The starting design was a nanobody modelled against the Escherichia coli protein listed as Norphogenetic protein, with its CDR1 and CDR3 loops resting along a target helix. The structures here were computed, not measured, so every effect on binding is a prediction.

Target sequence: MLLSLPDVKEREVRDGVLCFRRVAERGTEPKNTNSPEWRAWRWSAHFGLCEDENEIASGNSAYGALNLVFHIGFKHVALVGVDATQEPRVHSGGTPKNLSHLPLLFQSAREQIDVVSCGKMGGIPQMTLKEWLKNT

Starting nanobody: QVQLVESGGGLVQPGGSLRLSCAASGFYILIYNMYWVRQAPGKGPEWLSHMGPFDGTTKYTDSVKGRFTISRDNAKNTLYLQMNSLKPDDTAVYYCVARGIVSRSRYYWGQGTQVTVSS

In silico complex, binder last:
Amino acid sequence: MLLSLPDVKEREVRDGVLCFRRVAERGTEPKNTNSPEWRAWRWSAHFGLCEDENEIASGNSAYGALNLVFHIGFKHVALVGVDATQEPRVHSGGTPKNLSHLPLLFQSAREQIDVVSCGKMGGIPQMTLKEWLKNT
Amino acid sequence: QVQLVESGGGLVQPGGSLRLSCAASGFYILIYNMYWVRQAPGKGPEWLSHMGPFDGTTKYTDSVKGRFTISRDNAKNTLYLQMNSLKPDDTAVYYCVARGIVSRSRYYWGQGTQVTVSS
């Protein structure tokens, strides 16, 4: 993937790769290990998108991608196929993924970018992709 | 859309108690700085209490320490102020205030609820 950002003057681009410093934050472990905030702590999530153009927030790959899109300068983003359920995916053949912390992460970015969900996610505005395309 | 709606104000006798509620929508109070602020007639705003995001560390101004308690119910997305041992000097409009954790965040204010402490 190749990205071009305004003012990306000191960022090295090699073989179509942009390099970013992953920003992680790990405070006090929440007491309730079944909570979304414990999941955020478990994955060292950084709340709020990194405004430094050389950094991206830790905690989930879709959330990190939102930070990249924010650096590019997009103002309106729809999340397609990003679901934040606790239900295991038995047919995937892998370990079930608990993504219940994603609503907290995407919610924390709402003052930085107009992000909405076209999937199963609370904490941010919900709409269909058709509705989003018609109104943006 | 951030919205804050206070309720629970009213008229109370000196020494009485009230519990204010602030129903929040458009954001999770778990990840916001939450405040109670009051403004008495002819005076500037007084920032009474703060509840931090996540672990909910609380702080109080000296005038209300020991009498007022800030709390929240994350499941209901609601902030509370328990006010005990009320005095006539506590008469004011009470506001719920929120600020996110990002540097560009701004302060969001509710409409306020009137508290009157009078014989």

Numbering runs sequentially along each chain rather than by an antibody scheme. In CDR1, Tyr28, Leu30 and Ile31 gathered around the target's Leu104, and the backbone of Gly26 hydrogen-bonded to the target's Gln107. Further along the helix, the target's Glu111 formed hydrogen bonds with the binder's Tyr32, Ser105 and Tyr108. The binder's Phe54, in CDR2, and Ile101, in CDR3, lay against Phe47 in a target loop, while its Arg104 formed a salt bridge with the target's Glu51.

The first variant was Phe27→Leu + Tyr28→Val + Leu30→Thr, all in CDR1. Phe27 had grazed the target's Gln107, Tyr28 had covered target residues Pro103, Leu104, Gln107 and Gly123, and Leu30 had met the target's Glu37 and Leu104. As a result of these changes, predicted affinity fell sharply. No reliable binding pose emerged, perhaps because three smaller side chains left too little nonpolar surface against the helix.

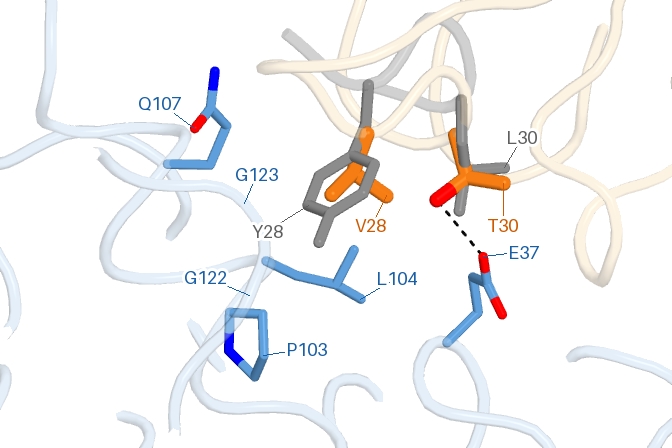
Tyr28→Val and Leu30→Thr near target Glu37, Leu104 and Gln107, with old side chains gray, new ones orange and target residues blue. Each close-up shows one of several predicted models, with close polar atoms joined by dashes; the description keeps to bonds found in a majority of the models.

Arg106→Lys altered a CDR3 residue that only brushed the target's Glu111. Judged against the starting design, it greatly diminished predicted binding. The complex could not be modelled with confidence, although the positive charge was retained. So marginal a contact does not explain the loss.

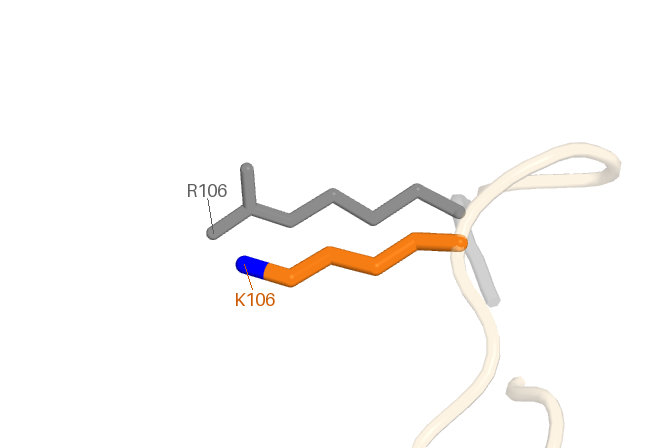
Arg106→Lys, with no target residue close enough to be drawn.

Tyr28→Arg + Leu30→Ile + Tyr32→Phe replaced the two CDR1 residues beside the target's Leu104 and Glu37 or Pro103, along with a hydrogen-bond partner of its Glu111. The predicted call was much worse, with no dependable pose. Phenylalanine lacks the hydroxyl for that bond, and arginine lacks tyrosine's aromatic ring, but their effects could not be separated.

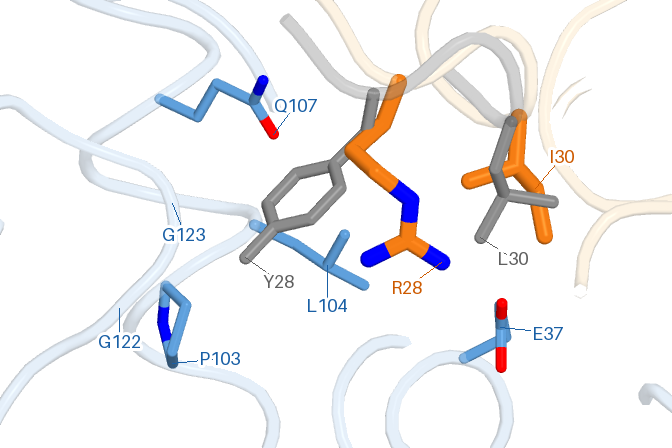
Tyr28→Arg and Leu30→Ile beside target Glu37, Pro103, Leu104 and Gln107.

Gly100→Leu added a side chain where CDR3 had lightly touched the target's Glu111. Benchmarked against the starting design, the variant ranked far lower for predicted binding. Its placement was uncertain. Glycine takes little room and permits unusual backbone angles, and the loop may have needed either property.

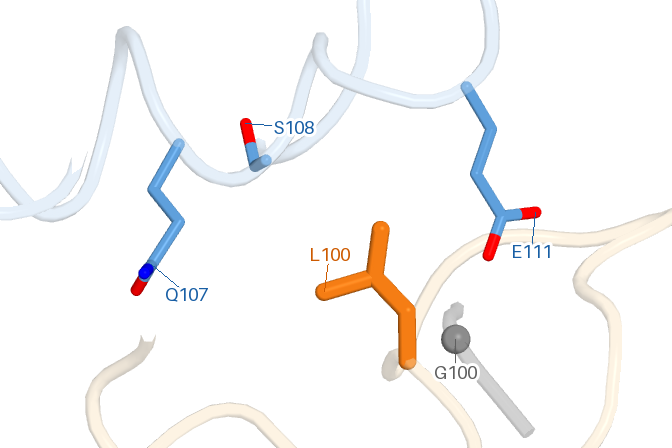
Gly100→Leu near target Gln107, Ser108 and Glu111.

Next came Ile31→Trp + Arg106→His + Tyr108→His. Ile31 had nestled against target residues Leu104, Gln107 and Ser108, while Arg106 skimmed the target's Glu111 and Tyr108 hydrogen-bonded to it. With these changes, expected affinity dropped steeply. No convincing pose was found. Tryptophan may have crowded the helix, though either histidine could also have contributed.

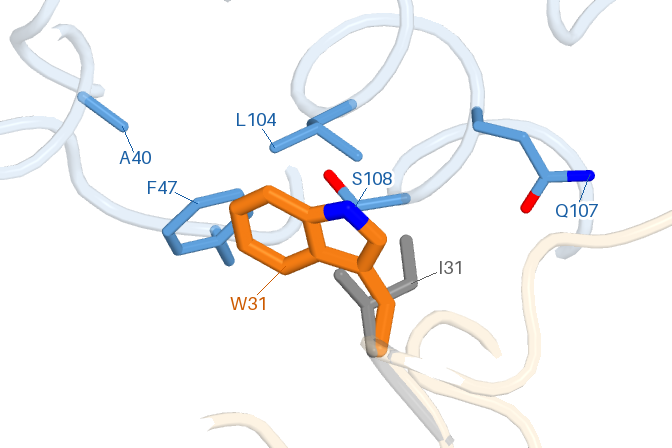
Ile31→Trp laid onto the earlier pose, near target Phe47, Leu104, Gln107 and Ser108.

Leu30→Val + Val102→Leu + Arg106→Tyr changed the CDR1 contact with the target's Glu37 and Leu104, a CDR3 contact with its Gln112, and the glancing contact with its Glu111. Judged against the starting design, the combination improved predicted binding, and all three changes were carried forward.

The new residues kept the same partners, but contacts shifted around them. The backbone hydrogen bond to the target's Gln107 passed from Gly26 to Tyr28, Ile31 reached the target's Phe47, and framework Asn74 hydrogen-bonded to the target's Glu37. Tyr32 lost its bond to the target's Glu111, and Arg104 stopped resting on the target's Gln112. The nanobody may have settled into a better fit, with no single change demonstrably responsible.

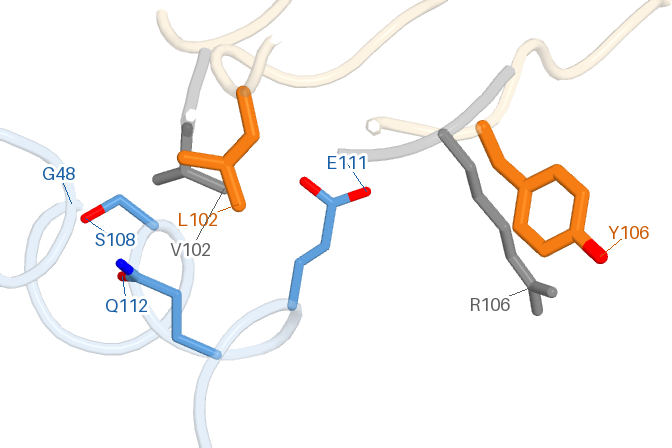
Val102→Leu and Arg106→Tyr, with target Ser108, Glu111 and Gln112.

Ile101→Leu + Leu102→Pro + Ser105→Thr altered CDR3 residues that had engaged the target's Phe47, Gln112 and Glu111, respectively. Against the new best design, the predicted call was far worse. The pose became unreliable. Proline restricts the backbone and may have bent the loop, although the two subtler changes could also have mattered.

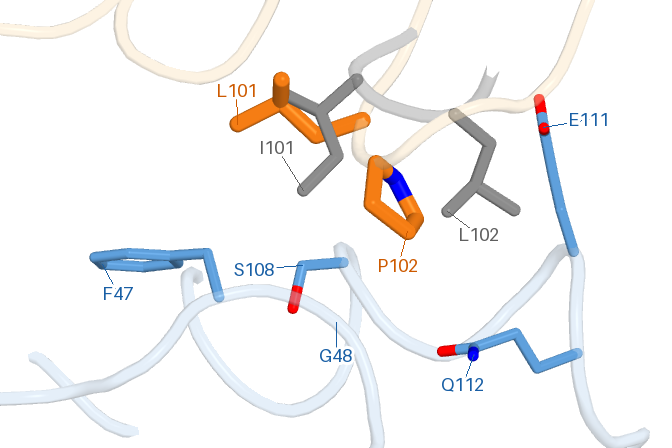
Ile101→Leu and Leu102→Pro near target Phe47, Glu111 and Gln112.

In Val30→Leu + Asp55→Gly + Tyr106→Arg, two positions returned to their starting residues. Val30 had touched the target's Glu37 and Leu104, Asp55 in CDR2 its Thr28, and Tyr106 just the edge of its Glu111. Benchmarked against the best design so far, this variant ranked much lower for predicted binding. It had no trustworthy pose, which could reflect the reversions, a looser CDR2, or both.

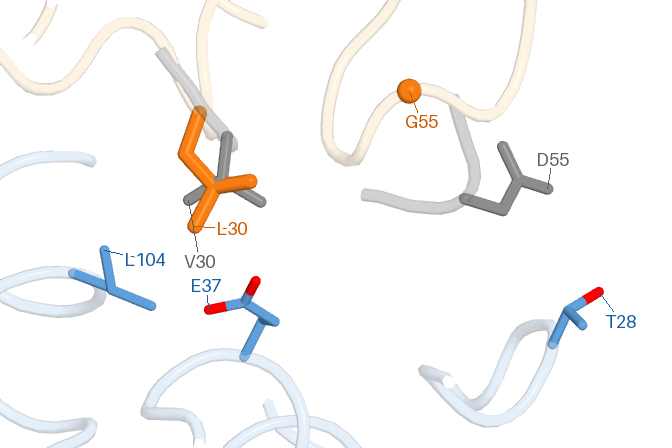
Val30→Leu and Asp55→Gly, with target Thr28, Glu37 and Leu104.

Val30→Phe + Leu102→Pro + Tyr106→Arg revisited the positions facing the target's Glu37 and Leu104, its Gln112, and its Glu111. As a result, modelled affinity decreased greatly. No clear binding arrangement remained. Both proline and arginine had appeared in earlier losing combinations, so the bulk of phenylalanine was only one possible cause.

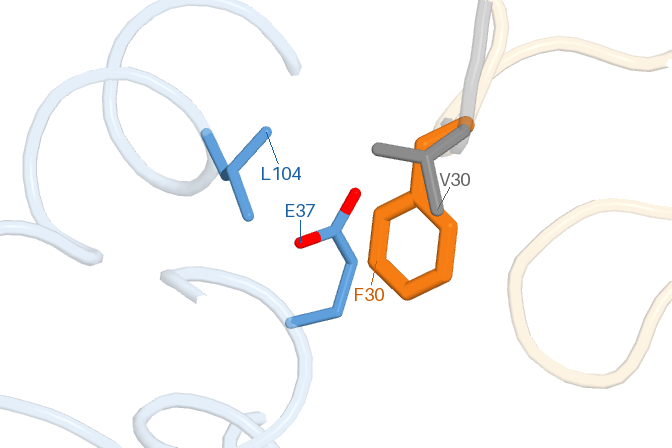
Val30→Phe beside target Glu37 and Leu104.

Tyr28→Trp + Ile31→Asn + Phe54→Ile changed both CDR1 residues that clasped the target's Leu104 and Gln107, together with the CDR2 ring on its Phe47. Judged against the best design so far, the set markedly weakened predicted binding. The nanobody could not be placed reliably. Tryptophan lacks tyrosine's hydroxyl and asparagine is polar, so either might have disturbed this largely nonpolar patch.

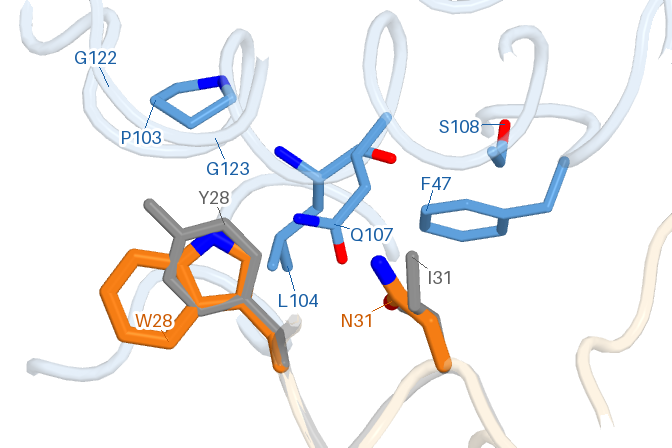
Tyr28→Trp and Ile31→Asn laid onto the earlier pose, near target Phe47, Leu104, Gln107 and Gly123.

Phe54→Arg replaced, on its own, the CDR2 ring that lay against the target's Phe47. The predicted call was better, and the change was kept. Arg54 still contacted the target's Phe47, but also lay along its Glu25, formed a salt bridge with that residue, and hydrogen-bonded to the target backbone at Glu25 and Ala45. Neighboring Asp55 gained contact with the target's Gly27 and a hydrogen bond to the backbone of its Thr28.

Arginine probably suited this site because its long stem could preserve packing while its charged tip reached polar partners that neither phenylalanine nor isoleucine could bind.

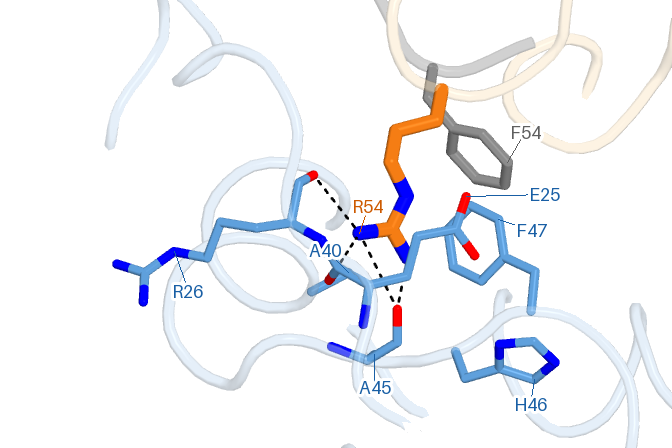
Phe54→Arg among target Glu25, Ala45 and Phe47.

Asp55→Asn removed the charge from the residue now touching the target's Gly27 and bonding to its Thr28 backbone. Benchmarked against the Arg54 design, the variant ranked lower for predicted binding. Asparagine kept both interactions, so the contacts did not explain the decline. The negative charge may have helped near the target's Arg26 or the binder's own Arg54.

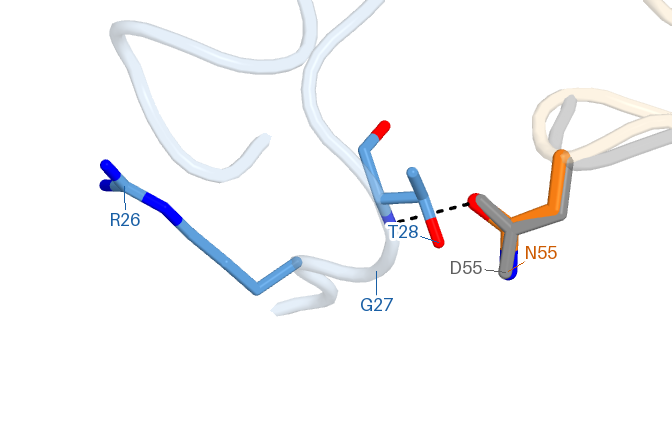
Asp55→Asn beside target Arg26, Gly27 and Thr28.

Gly26→Glu + Val30→Pro + Ile31→Leu returned to CDR1. Gly26 had grazed the target's Gln107, Val30 had rested on its Leu104, and Ile31 had bridged its Phe47 and the helix. With these changes, predicted affinity fell heavily. No credible pose resulted, possibly because removing a glycine and adding a proline reshaped the loop.

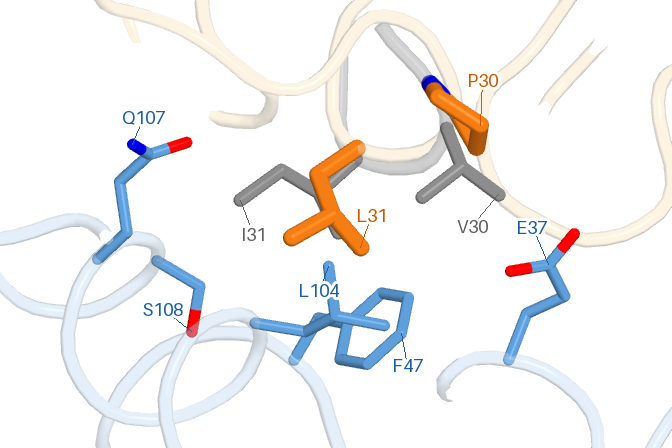
Val30→Pro and Ile31→Leu laid onto the earlier pose, near target Glu37, Phe47 and Leu104.

Tyr28→Gln singled out the ring that covered the target's Pro103, Leu104 and Gln107 and hydrogen-bonded to the backbone of its Gly123. Judged against the best design so far, it severely reduced predicted binding. The pose was left in doubt. Glutamine can form hydrogen bonds but offers no broad, flat face. Tyrosine's pairing of ring and hydroxyl, absent from valine, arginine and tryptophan too, probably mattered here.

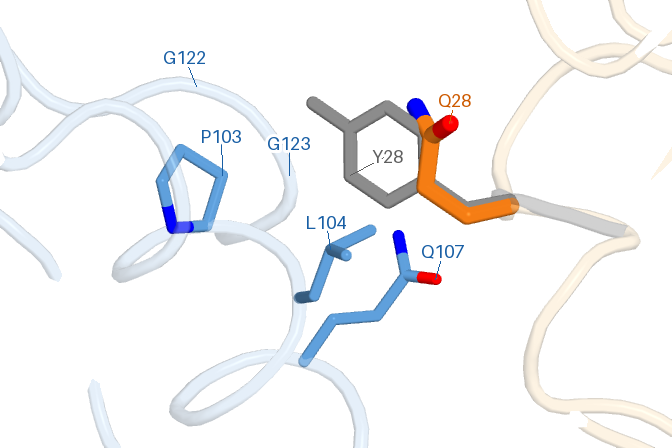
Tyr28→Gln laid onto the earlier pose, with target Pro103, Leu104, Gln107 and Gly123.

Ser105→Tyr enlarged a CDR3 residue that hydrogen-bonded to the target's Glu111. The predicted call was much worse. Tyr105 made no consistent contact with the target, although the backbone of the binder's Leu102 gained a bond to that glutamate. Tyrosine's hydroxyl presumably sat too far from the backbone to stand in for serine's.

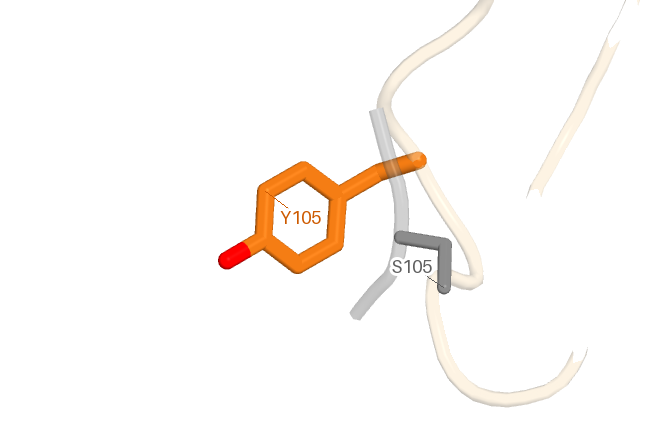
Ser105→Tyr with the old binder laid onto the new pose and no target residue close enough to be drawn.

Ile31→Thr changed the CDR1 residue lodged among target residues Phe47, Leu104, Gln107 and Ser108. Benchmarked against the best design so far, it ranked far lower for predicted binding. No secure pose was obtained. Threonine branches like isoleucine but is smaller and polar, so it probably filled this nonpolar space poorly.

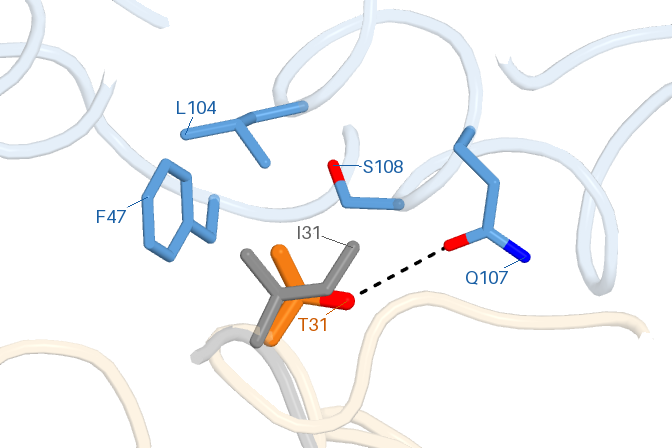
Ile31→Thr among target Phe47, Leu104, Gln107 and Ser108.

Val30→Trp + Asp55→Thr + Gly100→Arg touched all three CDRs, at residues contacting the target's Leu104, its Gly27 and Thr28, and, faintly, its Glu111. As a result, expected affinity decreased sharply. The modelled placement was unreliable. Losing Asp55 and losing Gly100 had each been unfavorable alone, so tryptophan's own effect remained unknown.

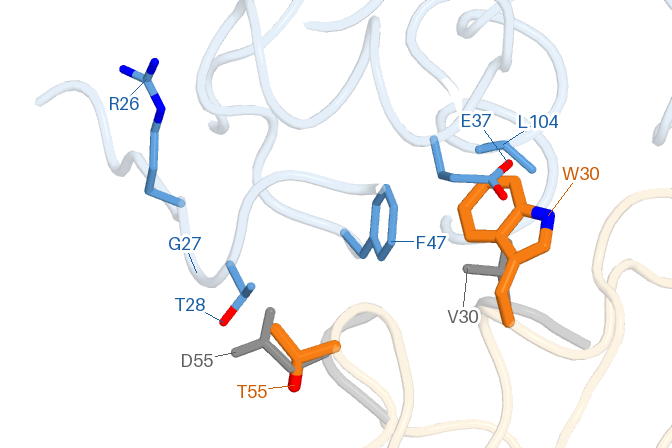
Val30→Trp and Asp55→Thr laid onto the earlier pose, near target Gly27, Thr28, Glu37 and Leu104.

Ser105→Asn offered the target's Glu111 an amide in place of serine's hydrogen-bonding hydroxyl. Judged against the best design so far, it greatly diminished predicted binding. Asn105 held no lasting target contact. The binder's Ile101 gained contact with the target's Ser108 and a backbone bond to its Glu111, while Asp55 drew away from the target's Gly27. As with tyrosine, a larger polar side chain apparently could not reproduce serine's geometry.

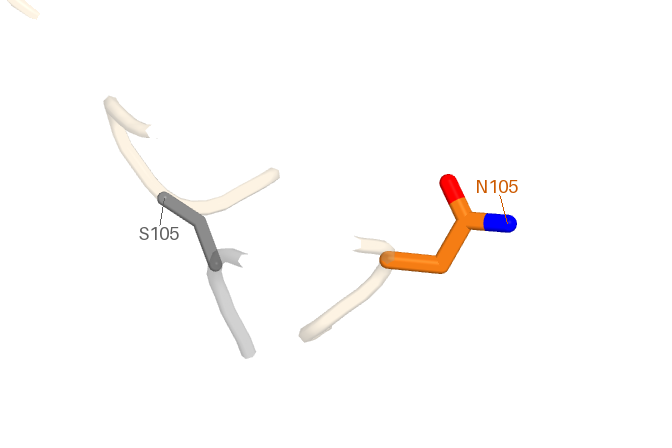
Ser105→Asn with the old binder laid onto the new pose and no target residue near enough to show.

The best design overall carried Leu30→Val + Phe54→Arg + Val102→Leu + Arg106→Tyr. Its predicted binding was far better than that of the starting design, and its interface was modelled with moderate confidence.

Final nanobody: QVQLVESGGGLVQPGGSLRLSCAASGFYIVIYNMYWVRQAPGKGPEWLSHMGPRDGTTKYTDSVKGRFTISRDNAKNTLYLQMNSLKPDDTAVYYCVARGILSRSYYYWGQGTQVTVSS

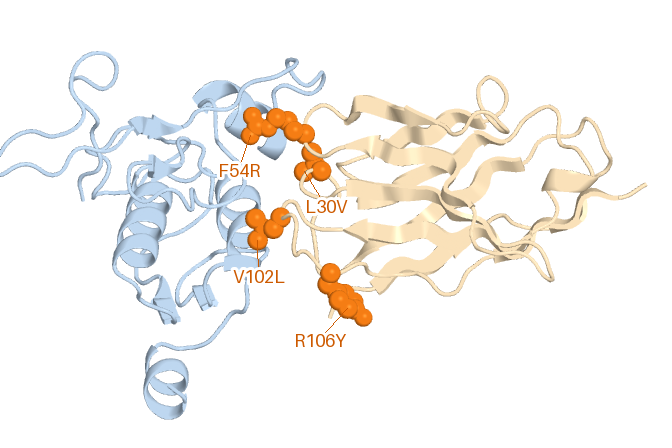
The whole final complex, with the target pale blue, the binder pale orange and side chains that differ from the start as orange spheres.

Along the target helix, the predictions favored tyrosine at binder position 28, packing on the target's Pro103, Leu104 and Gln107 and bonding to its Gly123 backbone. They favored nonpolar isoleucine at 31, between the helix and the target's Phe47, and small serine at 105, bonded to the target's Glu111. At the target's loops, they favored arginine at binder position 54, which combined packing with a salt bridge to the target's Glu25, and acidic aspartate at 55. The binder's Val30, Leu102 and Tyr106 were supported only as a group. Its Asn74, Ile101 and Arg104 completed the interface at the target's Glu37, Phe47 and Glu51, though none was tested alone.

The predictions argued against replacing the binder's Tyr28, making position 31 polar, enlarging Gly100 or Ser105, and neutralizing Asp55. Prolines in CDR1 or CDR3 appeared only in combinations with much weaker predicted binding. Even chemically similar replacements, such as lysine for arginine at 106, called for caution against this target.